# A helical minibinder and its interface with a J domain-containing protein

The surface this binder covers is built from helices of its target, a J domain-containing protein from Bilateria. A helix near the beginning of the target sequence supplies a mixture of polar and nonpolar side chains, while helices near the end present a broad patch rich in aromatic rings. The binder, 74 residues long, lays two helices across this surface.

Target sequence: MEKYQKSVLNVTLLETETQGDSLYEVLSLPKTATSEEIKKTYRRLALKYHPDKNPNNPEAAEKFKEVNRAHSILNDTTKRNIYDNYGSLGLYIAEQFGEENVNAYFVVTSTWCKEFE

Starting binder sequence: SLSKSEMRQAARNFLQFPIDKLERDIKQVEDAIKDGDSDDKLIDATEQAARMAIVVIFVGEMNAGLNAALDASN

The two are predicted to dock like this:
């Protein structure tokens, strides 16, 4: 019973908060970071935590995974737009139903909101 | 140049995707219980259903927002 209650609580907190850090915090960048700044920071951090420079280091391996994931999302204009507007929940929806379909839906609904502001 | 009616229908059509997925995920939970699957499998199936329920709620709220905006635009 308690095992199922904890499992439900974890889902309601969502996978969206991967250990509480935003993707921008993983790269130590502000949300306003340019694509150039994201690429530059990624190259520096990927080199720092690369397995070749950190053999048999589980902490560095985990950082390397986190940095790669953050970059894969923030360097892709479509994924970044989804993430900036709808967070990890939006990314989960895009994973389940396809980025283009979900992005078109989000853009249409967002555009209507902007039109009335 | 979609009409308001067409926009409302497109939004309803999109919501059907997570609803259909949720029905399948609930069926998986029911099957896991019936088949006597391990606790780990049951937990995994339940988490999948719960995540999709959250998706249904979120998309439903977005559709409600769209409908409210269309209603106000007269």
């Amino acid at each position: 019973m308690e095992k199922y209650q904890k499992s439900v609580l974890n889902v309601t907190l969502l996978e969206t908060e991967t250990q509480g850090d935003s993707l921008y915090e993983v790269l130590s960048l502000p949300k306003t970071a340019t694509s150039e700044e994201i690429k530059k920071t990624y190259r520096r951090l990927a080199l720092k935590y690369h397995p070749d420079k950190n053999p048999n280091n589980p902490e560095a391996a985990e950082k390397f995974k986190e940095v790669n994931r953050a970059h894969s999302i923030l360097n892709d204009t479509t994924k970044r737009n989804i993430y900036d507007n709808y967070g990890s929940l939006g990314l989960y929806i895009a994973e389940q139903f396809g980025e283009e379909n979900v992005n078109a839906y989000f853009v249409v609904t967002s555009t209507w909101c902007k039109e009335f502001e | 140049s979609l009409s308001k009616s067409e926009m409302r229908q497109a939004a309803r059509n999109f919501l059907q995707f997570p609803i259909d997925k949720l029905e399948r995920d609930i069926k998986q939970v029911e099957d896991a219980i019936k088949d006597g699957d391990s606790d780990d499998k049951l937990i995994d199936a339940t988490e999948q259903a719960a995540r999709m329920a959250i998706v249904v709620i979120f998309v439903g709220e977005m559709n409600a927002g769209l409908n409210a905006a269309l209603d106000a635009s007269n």

All structures and binding effects described here come from computation, and none has been measured. Each variant is made from the current lead, the best design up to that point, and is compared with it.

## Around target residues F97 and E15

What does F17L, a replacement in the binder's first helix, do to the starting design?

Result: Computed binding goes up sharply, and this variant becomes the current lead. Phenylalanine and leucine both rest against target F97, so that contact does not require an aromatic partner. Elsewhere, binder M52 gains contact with target Q96, and binder S73 with target W112. The smaller leucine may let the helices settle differently, though the local contact alone does not explain so large an effect.

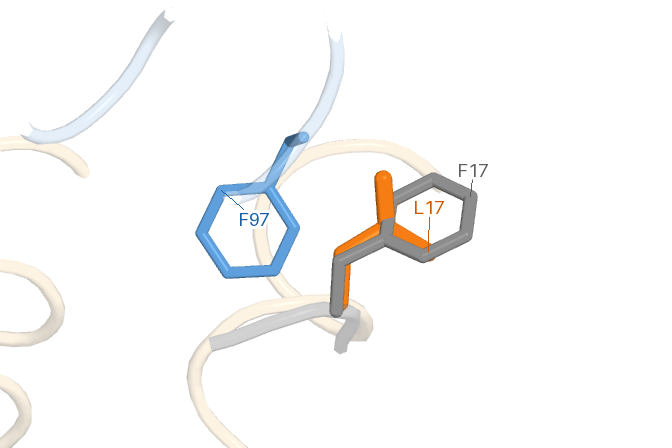
F17L is shown beside target F97, with the old side chain in gray, the new one in orange and the target in blue. The close-ups each come from a single predicted structure, whose polar contacts are dashed; the text counts only contacts that most of the models share.

On the second helix, what follows when I57R exchanges a nonpolar side chain for a positive one?

Result: Predicted affinity increases, and R57 is carried forward. The isoleucine has no consistent partner on the target, whereas the longer arginine forms a salt bridge with target E15. A salt bridge also appears between binder D44 and target K3. Pairing opposite charges at a previously idle position is a plausible source of the benefit.

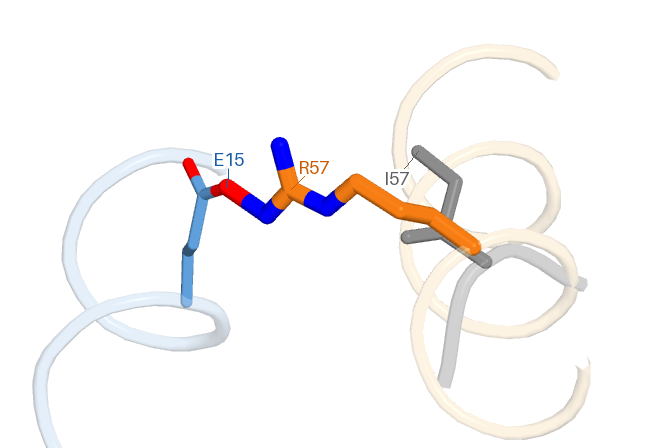
I57R is shown with target E15.

How does the design respond to L17K in the first helix together with R51K and I54L in the second?

Result: The combination is predicted to improve binding, and all three replacements enter the current lead. Binder K17 still lies against target F97, presumably through the hydrocarbon stem of the lysine. K51 keeps the arginine's contacts with target L14 and Y92, while L54 stays on target E15 but leaves L89. Binder F14 picks up target I93, and binder M52 loses target Y92. The credit cannot be assigned to any one replacement.

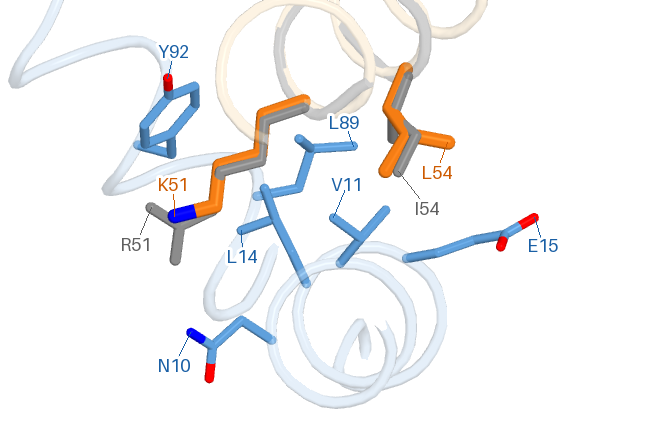
R51K and I54L are shown among target N10, V11, L14, E15, L89 and Y92.

What if K17I now puts a branched, nonpolar side chain beside target F97?

Result: This variant is predicted to bind worse, so lysine stays. Isoleucine touches F97 just as lysine does, but binder M7, F14 and A69 lose their contacts with target V108, I93 and F116, respectively. Branching close to the backbone may alter how the helix sits. A hydrophobic neighbour does not automatically call for a more hydrophobic residue.

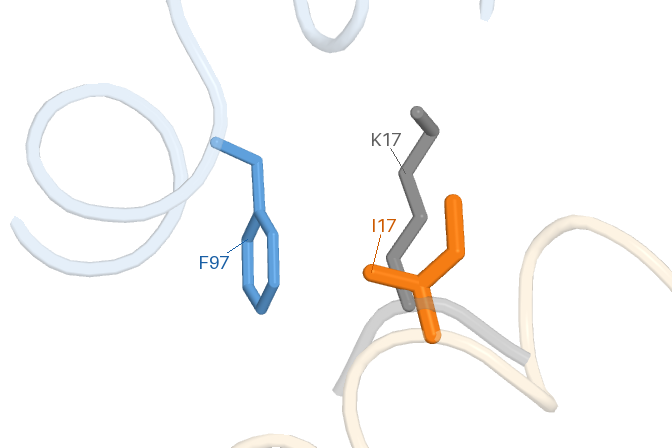
K17I is shown next to target F97.

## The flanks of the interface

What happens with M7R in the first helix, combined with D40A and E47N in the second?

Result: There is a large predicted loss, and the variant is set aside. In the current lead, M7 nestles against target V108 and W112, D40 touches target K3, and E47 hydrogen-bonds to target S7 and N10. The variant cannot be placed reliably on the target, so its contacts are unknown. Adding charge at a nonpolar site could be responsible, as could removing acidic groups from the polar flank.

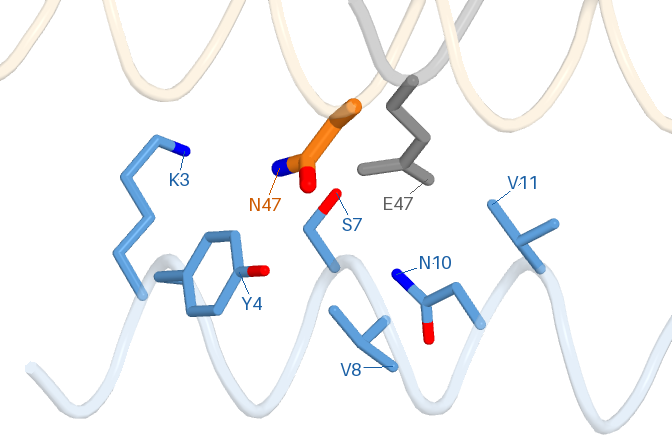
E47N, laid onto the current lead's pose, is shown with target K3, Y4, S7, V8, N10 and V11.

Suppose M7D and A11E add acids to the first helix while N63L removes an amide from the second: what then?

Result: Computed binding goes down steeply, and none of these is kept. In the current lead, M7 meets target V108 and W112, A11 only grazes target Y105, and N63 both touches and hydrogen-bonds to that tyrosine. No dependable arrangement emerges for the variant. Carboxylates are costly to bury against nonpolar groups, and a leucine side chain cannot hydrogen-bond, but these possible costs cannot be separated here.

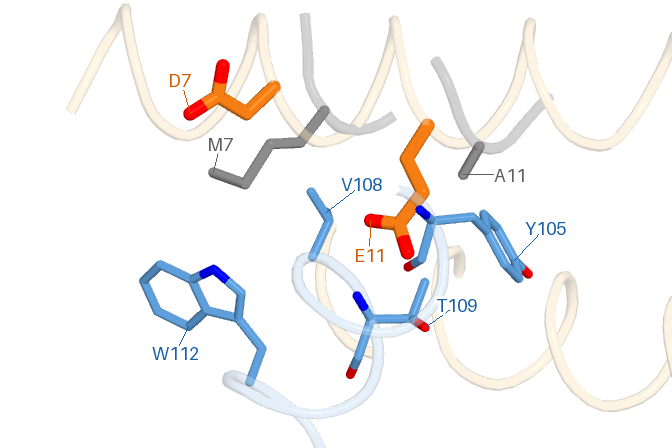
M7D and A11E, superimposed on the current lead's pose, appear with target Y105, V108, T109 and W112.

## The aromatic patch

What is the effect of M62R, where the second helix crosses the target's aromatic rings?

Result: Predicted affinity is essentially unchanged, and the current lead keeps methionine. M62 lies against target Y86, Y105 and F106. Arginine preserves those contacts, reaches target T109, and adds hydrogen bonds to T109, S110 and the backbone of F106. The new bonds may merely repay the cost of taking a charged group partly out of water.

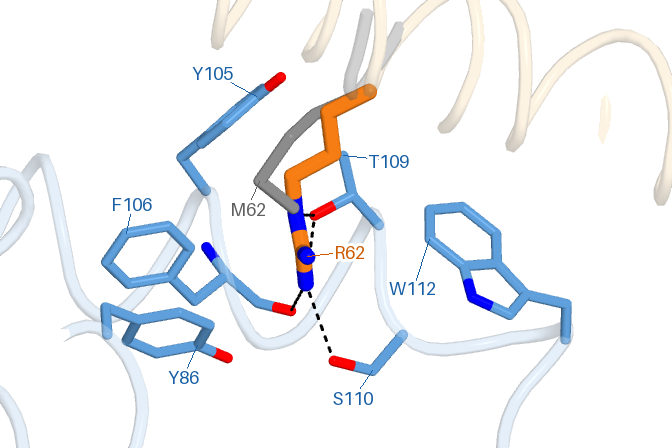
M62R is shown among target Y86, Y105, F106, T109, S110 and W112.

Proline is unusual within a helix, so what does P18Q do in the binder's first one?

Result: It is predicted to impair binding severely, and proline remains. P18 sits against target F97, while the glutamine variant has no trustworthy placement to inspect. The proline ring may provide a compact nonpolar contact, or its constraint on the backbone may shape the helix to suit the target.

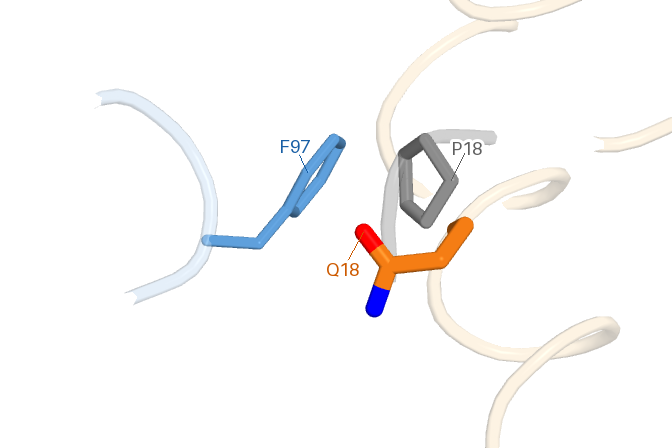
P18Q is shown beside target F97.

What comes of changing L54H, V55F and M62T together along the second helix?

Result: Predicted affinity decreases greatly, and the current lead stands. Binder position 54 moves from target E15 to L89, and position 55 keeps target I93 but trades Y92 for F97. T62 retains target Y105 and reaches T109, but gives up Y86 and F106.

The whole binder also shifts. Its M52 gains target I93, its F14 loses that residue, and its D40 and I43 both leave target K3. A bulkier residue at 55 and a shorter one at 62 might tilt the helix, although no replacement is tested alone.

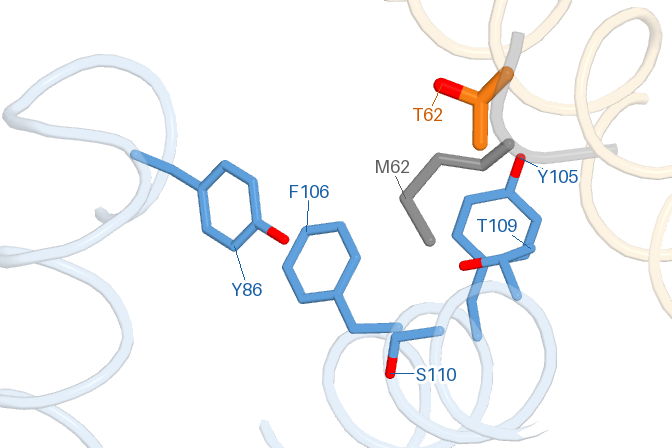
M62T is shown with target Y86, Y105, F106, T109 and S110.

How do K51I, L66R and A69M, also on the second helix, fare as a group?

Result: The variant is predicted to bind far worse and is dropped. In the current lead, K51 contacts target L14 and Y92, L66 contacts target T109 and W112, and A69 contacts target F116. The modelled complex is too uncertain to show what takes their place. Branching at 51, charge at 66 and bulk at 69 are all possible causes.

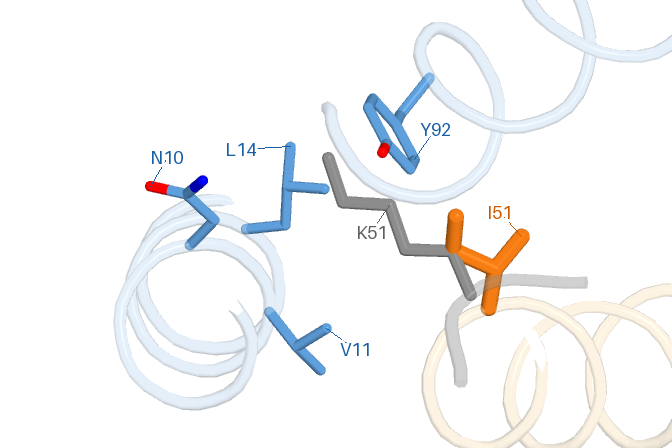
K51I is shown with target N10, V11, L14 and Y92.

Back on the first helix, what does M7V do by shortening the side chain while keeping it nonpolar?

Result: Computed binding stays about level, and M7 is retained. Valine only brushes target V108 and W112, where methionine makes fuller contact, and binder F14 loses target I93. Close packing at position 7 therefore seems dispensable. Whether charge is tolerated there remains open, since M7R and M7D each come with other replacements.

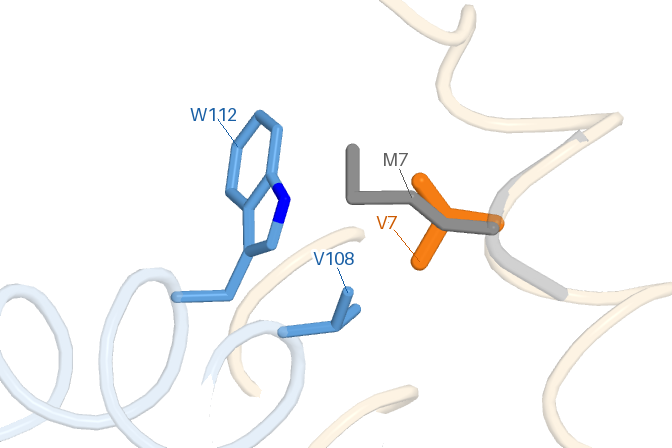
M7V is shown beside target V108 and W112.

## Along the target's first helix

What happens when D44V puts a nonpolar residue in place of an acid on the binder's second helix?

Result: The predicted loss is large, so aspartate stays. D44 forms a salt bridge with target K3, which valine cannot do, and the variant finds no convincing position on the target. This single replacement suggests that the charge pair helps anchor this end of the binder.

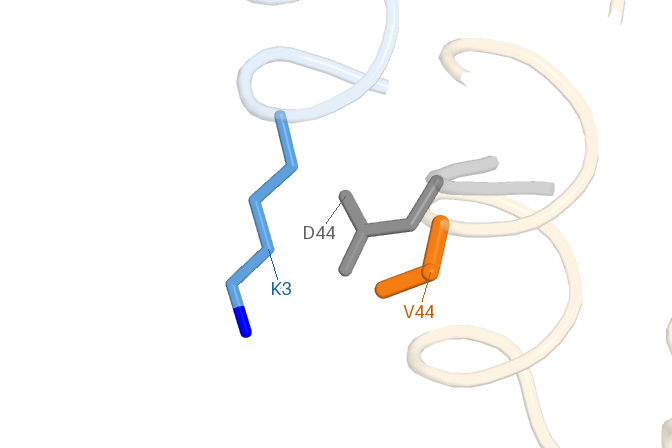
D44V is shown next to target K3.

And what of K17N on the first helix, joined by K41E and R57K on the second?

Result: Together they are predicted to impair binding greatly, and none is adopted. In the current lead, K17 leans on target F97, K41 has no lasting target contact, and R57 pairs with target E15. The variant's binding geometry is unresolved. Asparagine lacks lysine's long stem, and lysine at 57 keeps the charge with less reach than arginine. Either could matter, as could the charge reversal at 41.

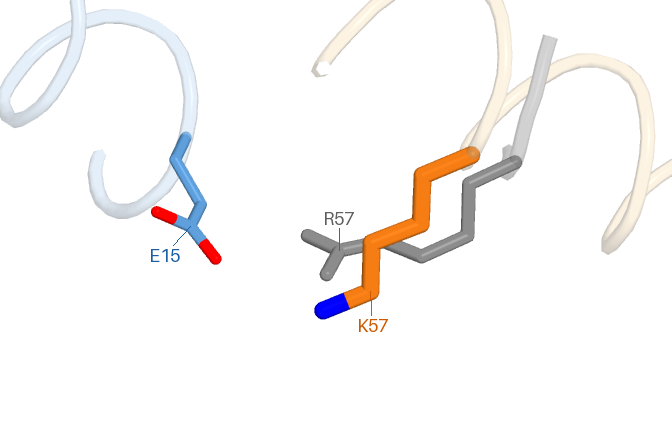
R57K, placed onto the current lead's pose, is shown with target E15.

How does the interface respond to a larger, aromatic side chain early in the second helix, with I43Y?

Result: Computed binding goes down markedly, leaving the current lead in place. Tyrosine touches target K3 and Y4, as isoleucine does, while farther along the helix binder M62 loses target Y86. The extra bulk may disturb the fit, but these contacts do not account well for the size of the drop.

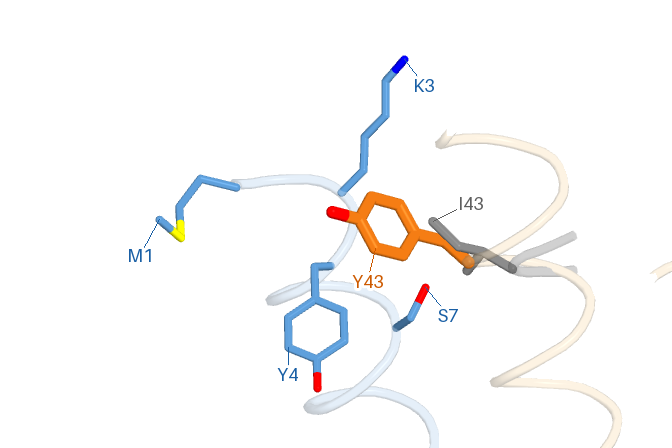
I43Y is shown with target M1, K3, Y4 and S7.

About one helical turn earlier, what does tyrosine do in D40Y?

Result: Predicted affinity decreases sharply, and D40 is kept. The aspartate lies against target K3, though without a salt bridge, and the tyrosine variant yields no reliable bound structure. A small acidic group probably suits the surroundings of that lysine better than a large neutral ring. The earlier variant containing D40A is consistent with this reading.

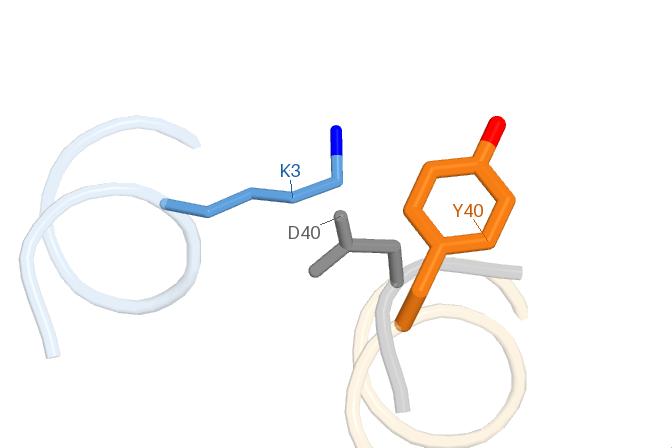
D40Y, overlaid on the current lead's pose, is shown beside target K3.

What if binder position 43 is made smaller, with I43V?

Result: The design is predicted to bind much worse, and isoleucine remains. Valine keeps target K3 but no longer reaches Y4. Farther away, binder V59 loses both its packing and its backbone hydrogen bond with target Y105, and binder L66 loses target T109. Taken with I43Y, this suggests that position 43 needs a closely matched size to keep the long helix seated.

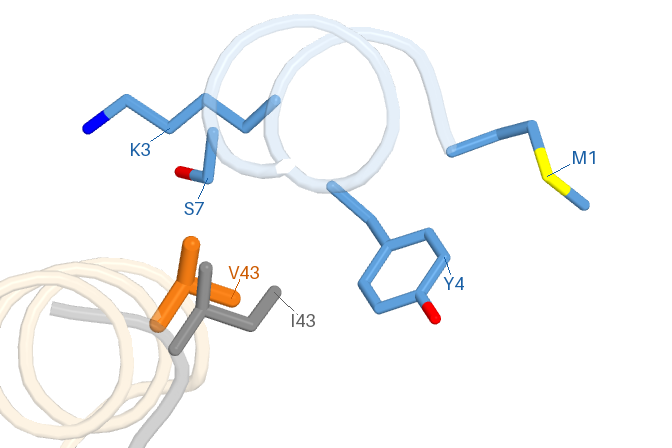
I43V is shown among target M1, K3, Y4 and S7.

## The whole interface

The best design overall carries F17K, R51K, I54L and I57R relative to the start, with position 17 reaching lysine by way of leucine. It is predicted to bind far better than the starting design, and its interface is modelled with confidence.

Final binder sequence: SLSKSEMRQAARNFLQKPIDKLERDIKQVEDAIKDGDSDDKLIDATEQAAKMALVVRFVGEMNAGLNAALDASN

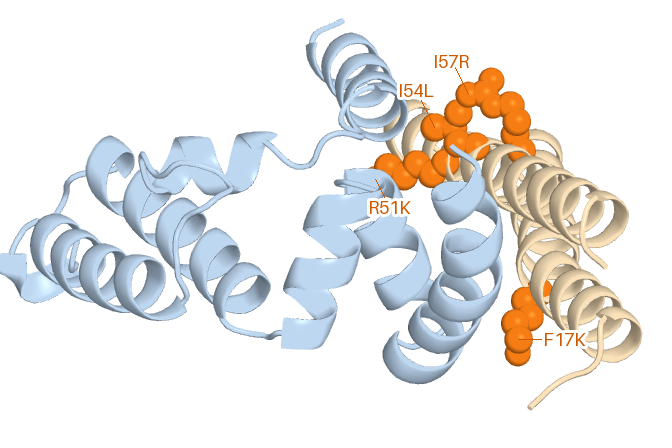
The whole final complex is shown with the target in pale blue, the binder in pale orange and the side chains that differ from the start as orange spheres.

What, then, does this target want from a binder? The predictions favor a largely nonpolar centre, with binder F14, M52, V55, F58, V59 and M62 covering the aromatic patch, and L66, A69 and L70 extending to target W112 and F116. Much of that picture rests on modelled contacts, as most of these positions are never changed alone. Beside target F97, the favored residues are proline at 18 and lysine at 17, where leucine also outranks phenylalanine.

Along the target's first helix, the predictions favor complementary charge and close fit: arginine at binder position 57 for target E15, aspartates at 40 and 44 for target K3, and isoleucine at 43 against target K3 and Y4. There is some latitude for valine at 7 and arginine at 62, though neither brings a predicted gain. The predictions argue against exchanging the acids at 40 and 44 for aromatic or nonpolar residues, enlarging or trimming I43, putting isoleucine at 17, or giving up P18 for glutamine.